Reading a minibinder's interface with a putative pre-16S rRNA nuclease

A tryptophan on a helix is the only aromatic residue in this binding site, which runs across neighboring strands and loops of a putative pre-16S rRNA nuclease from Gammaproteobacteria. A 65-residue minibinder meets the site with two helices. All structures and binding outcomes here are computed predictions, with no assay behind them.

Target sequence: MPEAADRTLLGFDLGTHRIGVAIGQELTQSARPLTTIQRKNRQADWQQIETLLQEWGAEAAVVGIPLQQDGSEQEMSRLSRKFSNQLRGRFNLTVYEVDERLTSVEAESIIRNNRGQRRSMEERDIDAIAATRILQSWFNL

Starting binder: SEEEEARRVLLRFLDVARRLMEKEIALAPAGSTPEQRATRIATFAADLVEYWDRSVRQLPERLAQ

Here is the predicted structure of the unmutated complex.
């Protein structure tokens, strides 16, 4: 199958109060932290998400699904799948879901390196880095 | 040959860089600030550096030395 993929994608890490956002390129198979979106009244700021999609020309998204260690669903798993469906419906966006358990080894290395090299990381930076880990994991599949 | 493989990796990198640059030019939003444009360029550059590093790691060891 020919590899002509050149899409720009956003990665999302849905949390209770914040959404971590990453940006990635299929051409380079690389992902980077982009920003963190605050959730007001537990609702996503859809205007900010739309602005990011337009600014970066994103054609697809990847959403992390935080399954429990044994693979069972939890409340955040359901909310993350709901978020994926909202992205699809609101923006006619292709959305991929990634099992966050698949990211643990590589993600720990990324998080550890950032904390060891950047002593003053804010918690919002951590969310965006988690989203980067999610998007990179999808590229690695 | 091994030389042909190294040449193909370099040519692929140059093609990826060109396509990514063309995509950035096509997406440049009207009214963007110099700071916004600088951030986009820095992101673009970092993506290319990471891609190059990965490409070099995939070359046969004899050619990479």
């Amino acid at each position: 199958m020919p590899e002509a993929a050149d899409r720009t994608l956003l990665g999302f890490d849905l949390g209770t109060h914040r959404i971590g956002v990453a940006i990635g390129q299929e051409l380079t198979q690389s992902a980077r932290p982009l920003t963190t979106i605050q959730r007001k009244n537990r609702q996503a700021d859809w205007q900010q998400i739309e602005t990011l999609l337009q600014e970066w020309g994103a054609e697809a998204a990847v959403v992390g699904i935080p399954l429990q260690q044994d693979g069972s669903e939890q409340e955040m798993s359901r909310l993350s799948r709901k978020f994926s469906n909202q992205l699809r419906g609101r923006f006619n966006l292709t959305v991929y879901e990634v099992d966050e358990r698949l990211t643990s080894v590589e993600a720990e290395s990324i998080i550890r390196n950032n904390r060891g090299q950047r002593r003053s990381m804010e918690e919002r930076d951590i969310d965006a880095i988690a989203a980067t880990r999610i998007l990179q994991s999808w590229f690695n599949l | 040959s091994e030389e042909e493989e190294a040449r193909r990796v370099l040519l692929r990198f140059l093609d990826v860089a060109r396509r990514l640059m063309e995509k950035e030019i096509a997406l440049a939003p009207a009214g963007s600030t110099p700071e916004q444009r600088a951030t986009r360029i820095a992101t673009f550059a970092a993506d290319l550096v990471e891609y190059w590093d990965r490409s070099v790691r995939q070359l046969p060891e004899r050619l990479a030395q």

Each design applies one or more swaps to the baseline, the best binder so far. Residues belong to the binder unless marked as the target's.

K23, on helix 1, hydrogen-bonds to target T8 and the backbone of target D6. Would K23E compromise the binder's hold? Yes, the predicted hold weakens, and the binder has no reliable placement. Glutamate cannot donate hydrogen bonds as lysine does, and the acidic target D6 may repel it.

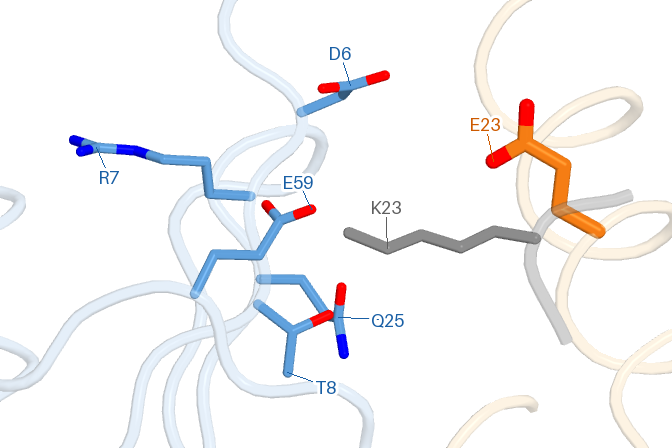
K23E overlaid on the earlier pose, with the old side chain gray, the new one orange, and target D6, T8 and E59 among the residues in blue. Each close-up shows one of several predicted models, with close polar atoms joined by dashes; some don't hold up in repeat predictions, and the text doesn't count them.

V49, on helix 2, makes no lasting target contact. Does V49A help, hurt or do nothing? It helps predicted binding and enters the baseline. Alanine makes no steady contact either, so the contacts do not explain the gain.

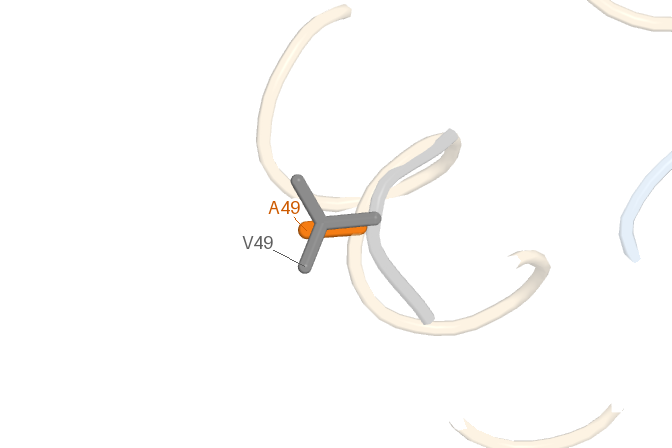
V49A, with no target residue near enough to draw.

R12 grazes target M1, L20 lies against target Q25 and L27, and A46 meets target R32. D47 touches target T28 and hydrogen-bonds to target S30. Does a design with R12L, L20Y, A46S and D47Q gain or lose affinity? It loses a great deal of predicted affinity, and its position becomes uncertain. Tyrosine may crowd position 20, but no swap can be singled out.

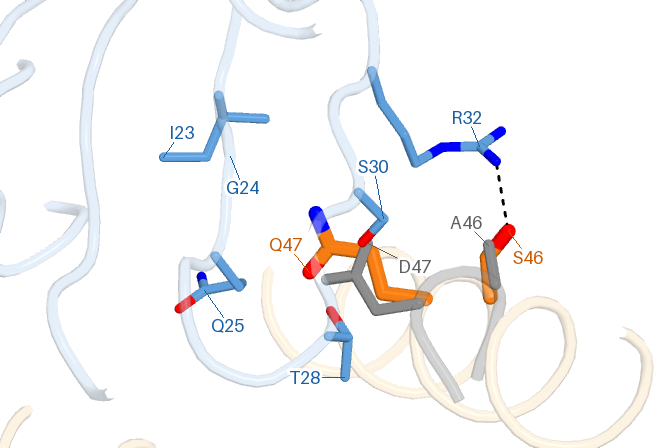
D47Q and A46S near target T28, S30 and R32.

R19 rests on target L27 and E50 on target S30, while K23 bonds to target D6 and T8, and A46 touches target R32. Are R19L, K23E, A46S and E50Q together a gain or a loss? Seemingly a large loss, with no convincing modelled complex. K23E, already unfavorable alone, probably contributes.

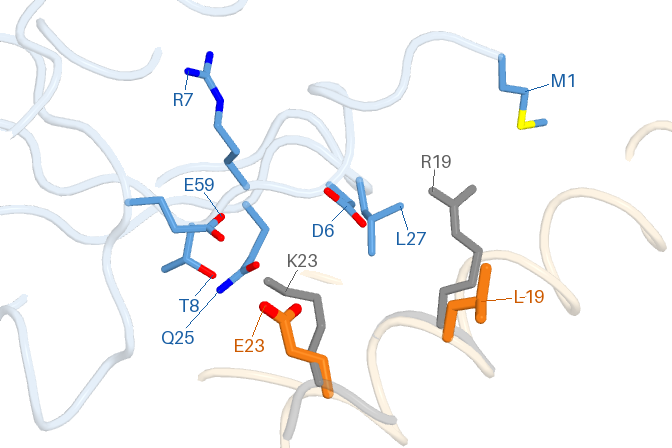
K23E and R19L overlaid on the earlier pose, near target D6, T8 and L27.

D47 sits against target T28 and hydrogen-bonds to target S30. Would you expect D47R to loosen the hold? Yes, the predicted hold loosens sharply, leaving no dependable pose. A long, positive side chain probably fits poorly so near target R32, which is also positive.

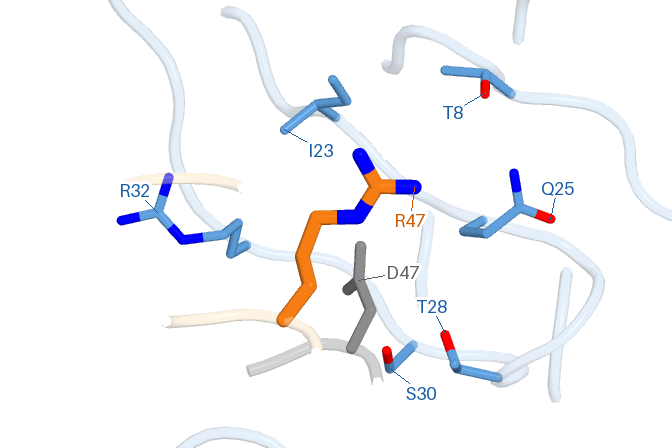
D47R beside target T28, S30 and R32.

L20 contacts target Q25 and L27, while A46, L48 and E50 meet target R32, T28 and S30 respectively, L48 only faintly. What do L20Q, A46V, L48E and E50M do to binding? They severely impair it in the prediction, and no clear arrangement emerges. Making both leucines polar may disturb the interface or the binder's own packing.

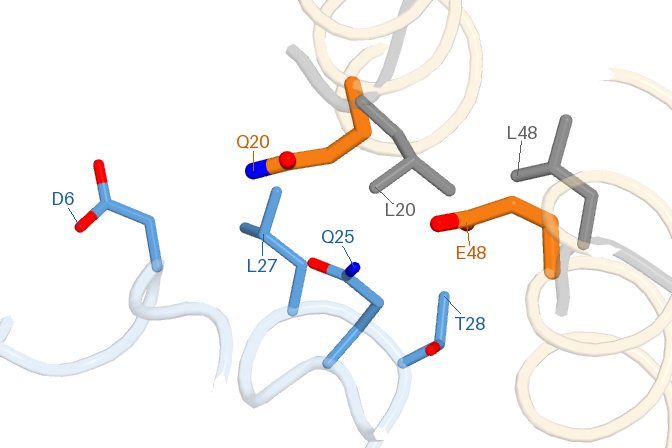
L20Q and L48E overlaid on the earlier pose, near target Q25, L27 and T28.

R19 leans on target L27, and the binder's own L27 on target W56 and G57. T43 also touches target W56, and D47 engages target T28 and S30. Would R19M, L27T, T43N and D47G compromise the hold? Likely so: predicted binding falls, and the placement is unreliable. Lost cover around the tryptophan or loss of the aspartate's hydrogen bond could be responsible.

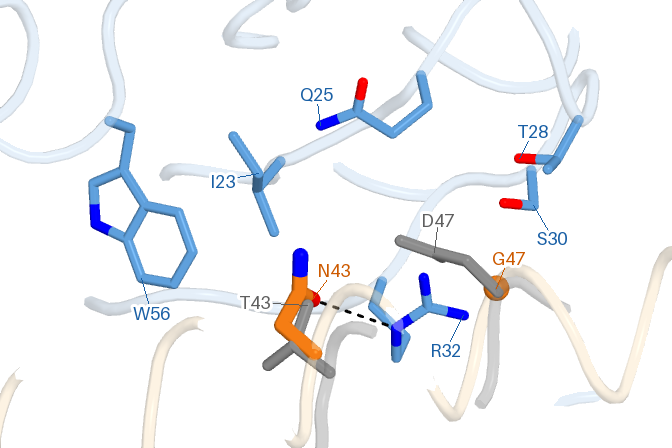
T43N and D47G near target T28, S30 and W56.

Y51, on helix 2, lies against target T28. Is Y51M helpful, harmful or neutral? It is very harmful to predicted binding, and the binder finds no settled position. Flexible methionine is apparently a poor substitute for a flat ring against this target loop.

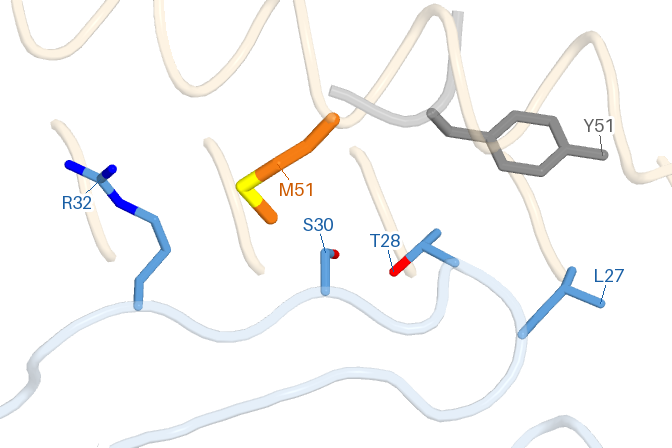
Y51M near target L27 and T28.

On the same helix, T39 has no steady partner and A46 touches target R32. Does the design with T39S and A46D gain or lose affinity? It gains predicted affinity and becomes the baseline. S39 brushes target W56, and D46 rests against target R32 with a backbone hydrogen bond.

Elsewhere, R19 gains a salt bridge to target D6, Q36 reaches target E55 and F44 meets target Q25, while binder L27 leaves target G57 and E50 leaves target S30. Negative charge near the target's arginine plausibly helps, though neither swap is tested alone.

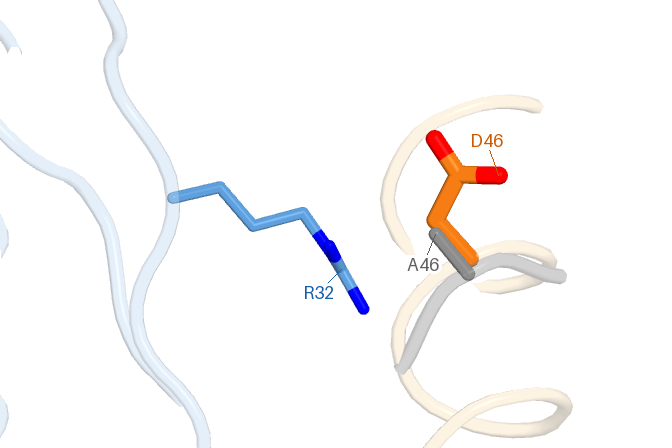
A46D beside target R32.

P29, in helix 1, has no regular contact with the target. Is P29G a gain or a loss, in your view? The prediction shows a gain, so the baseline takes it. Glycine adds no steady contact, and any benefit from a freer backbone is conjecture.

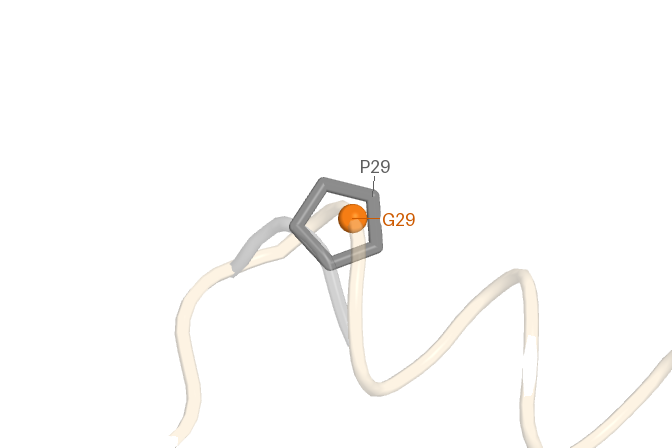
P29G, with no target residue within drawing range.

R19 forms a salt bridge to target D6 and touches target L27, and K23 bonds to the backbone of target D6. S39 skims target W56, and F44 meets target Q25. Would you expect R19H, K23S, S39D and F44Y to loosen the hold? Yes, the computed hold is far looser, without a trustworthy pose. Removing both positive charges near the target's aspartate is a plausible cause.

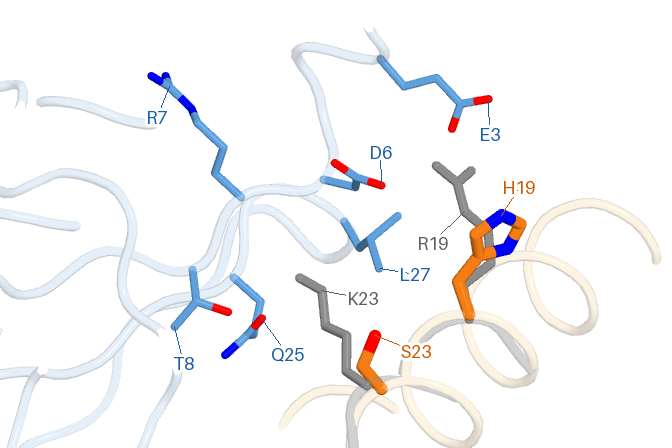
R19H and K23S overlaid on the earlier pose, near target D6, T8 and L27.

L20 and F44 share target Q25, with L20 also touching target L27. R40 and T43 press against target W56, and R40 hydrogen-bonds to the backbone of target E55. What do L20W, R40V, T43M and F44N do to binding? They greatly impair predicted binding, and the docking is uncertain. Valine cannot replace arginine's side-chain hydrogen bonding, and tryptophan may be too bulky, but these effects cannot be separated.

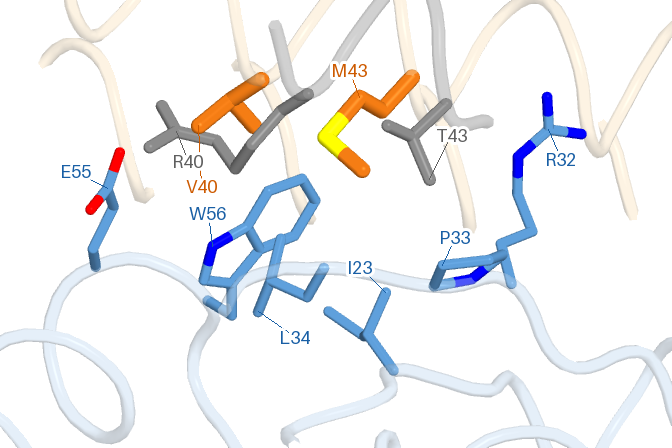
T43M and R40V near target E55 and W56.

I25, A42 and P60 lack steady target contacts, while F44 touches target Q25. Would I25R, A42S, F44Y and P60R compromise the hold? Unlikely: the predicted hold tightens, and all four join the baseline. Y44 spans target Q25 and W56, while the other three still lack steady partners. A ring with a polar tip may suit this partly polar patch, although F44Y is never tested alone and also appears in an earlier losing design.

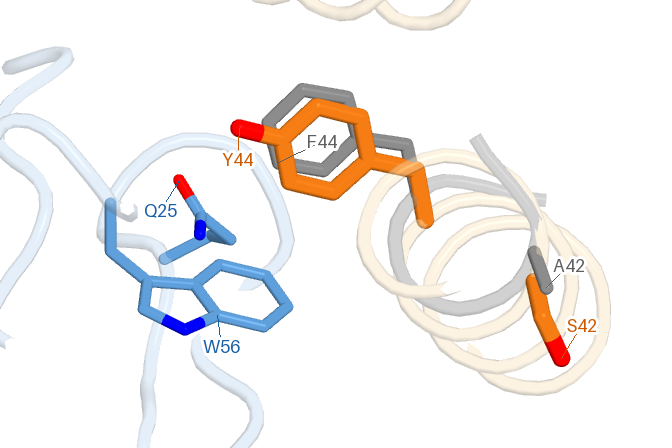
F44Y and A42S with target Q25 and W56.

R12 now has no lasting contact, and K23 still bonds to the backbone of target D6. Do R12Y and K23L help, hurt or change nothing? They hurt predicted binding badly, with no credible placement. Leucine's side chain, like glutamate's, cannot donate that hydrogen bond, which may explain the loss, though R12Y could contribute.

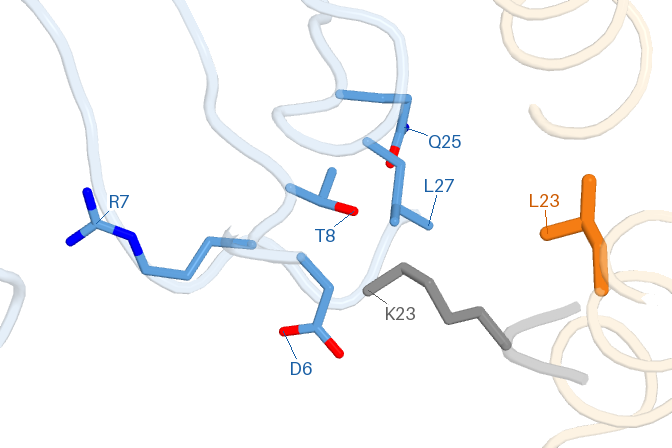
K23L overlaid on the earlier pose, near target D6 and T8.

Y51 still covers target T28. Does Y51E gain or lose affinity? It loses heavily in predicted affinity. E51 only grazes target T28, and Y44 parts from target Q25 and W56, although R19 gains packing against target D6. Together with Y51M, this suggests that the ring helps seat helix 2.

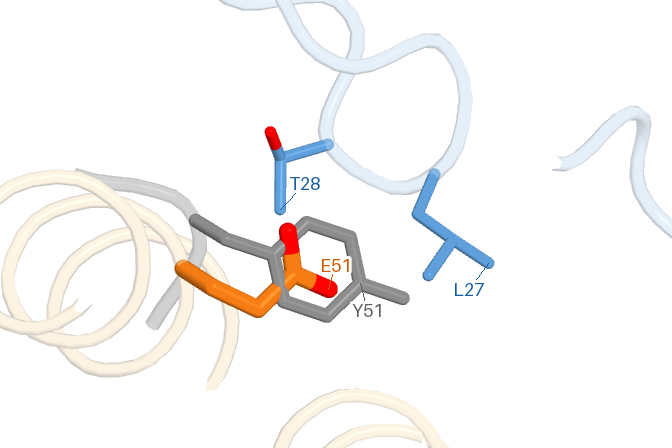
Y51E beside target L27 and T28.

Y44 lies across target Q25 and W56. Would you call Y44R a gain or a loss? It is a predicted loss. Arginine makes only glancing contact with target T8, Q25 and W56, presumably lacking the ring's broad packing surface.

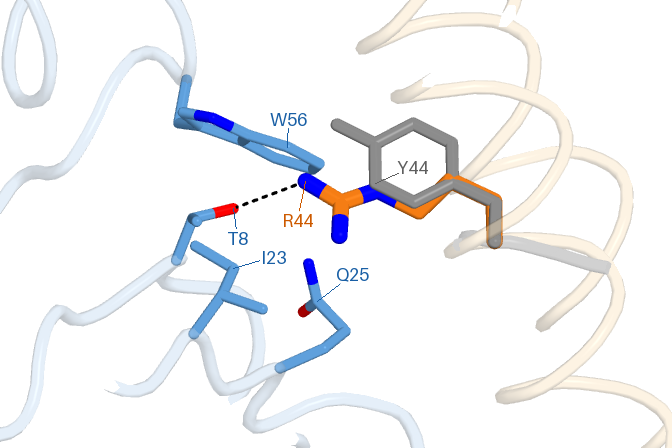
Y44R near target T8, Q25 and W56.

L20 touches target Q25 and L27, and Y44 target Q25 and W56. D46 has its backbone hydrogen bond to target R32, while D47 meets target T28, bonds to target S30 and now forms a salt bridge to target R32. Would you expect L20V, Y44T, D46E and D47Y to loosen the hold? Yes, the predicted hold is much looser.

V20 keeps only target L27, T44 has no steady contact, and R19 loses its salt bridge to target D6. Y47 spreads over target G24, Q25, T28, S30 and R32, and new salt bridges link E46 to target R32 and K23 to target E59. These additions apparently cannot repay the lost packing and polar bonds.

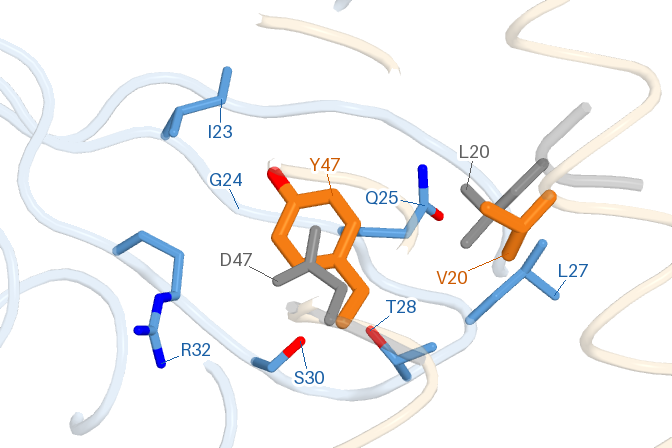
D47Y and L20V near target Q25, L27, T28, S30 and R32.

The best design overall carries I25R, P29G, T39S, A42S, F44Y, A46D, V49A and P60R. It is predicted to bind far better than the starting binder, with a confidently modelled interface.

Final binder: SEEEEARRVLLRFLDVARRLMEKERALAGAGSTPEQRASRISTYADDLAEYWDRSVRQLRERLAQ

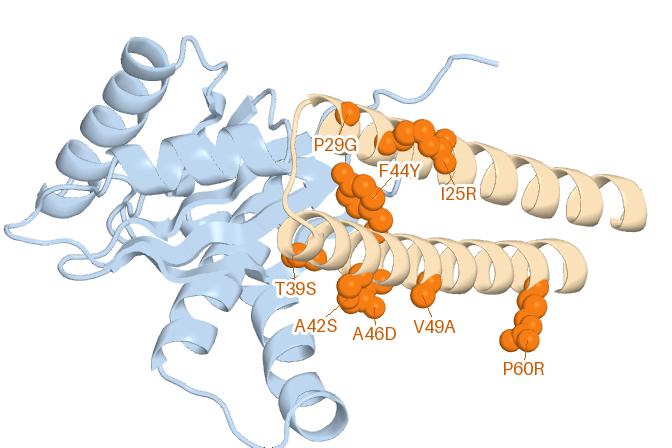
The final complex, with the target pale blue, the binder pale orange and side chains that differ from the start as orange spheres.

On helix 1, the predictions favor moderately sized nonpolar side chains, V16 and L20, against target L27, and positive hydrogen-bond donors, R19 and K23, beside target D6. Around target W56, they favor packing from binder L27, R40 and T43, with an aromatic ring at position 44 that also reaches target Q25.

Farther along helix 2, they favor the acidic D46, D47 and E50 around target R32, and the Y51 ring on target T28, whose backbone bonds to R54. Single swaps give the clearest support at positions 23, 44, 47 and 51, while the other interface preferences rest on combined swaps or modelled contacts. The changes to avoid, by these predictions, are reversing the charge at 23 or 47 and giving up the ring at 44 or 51.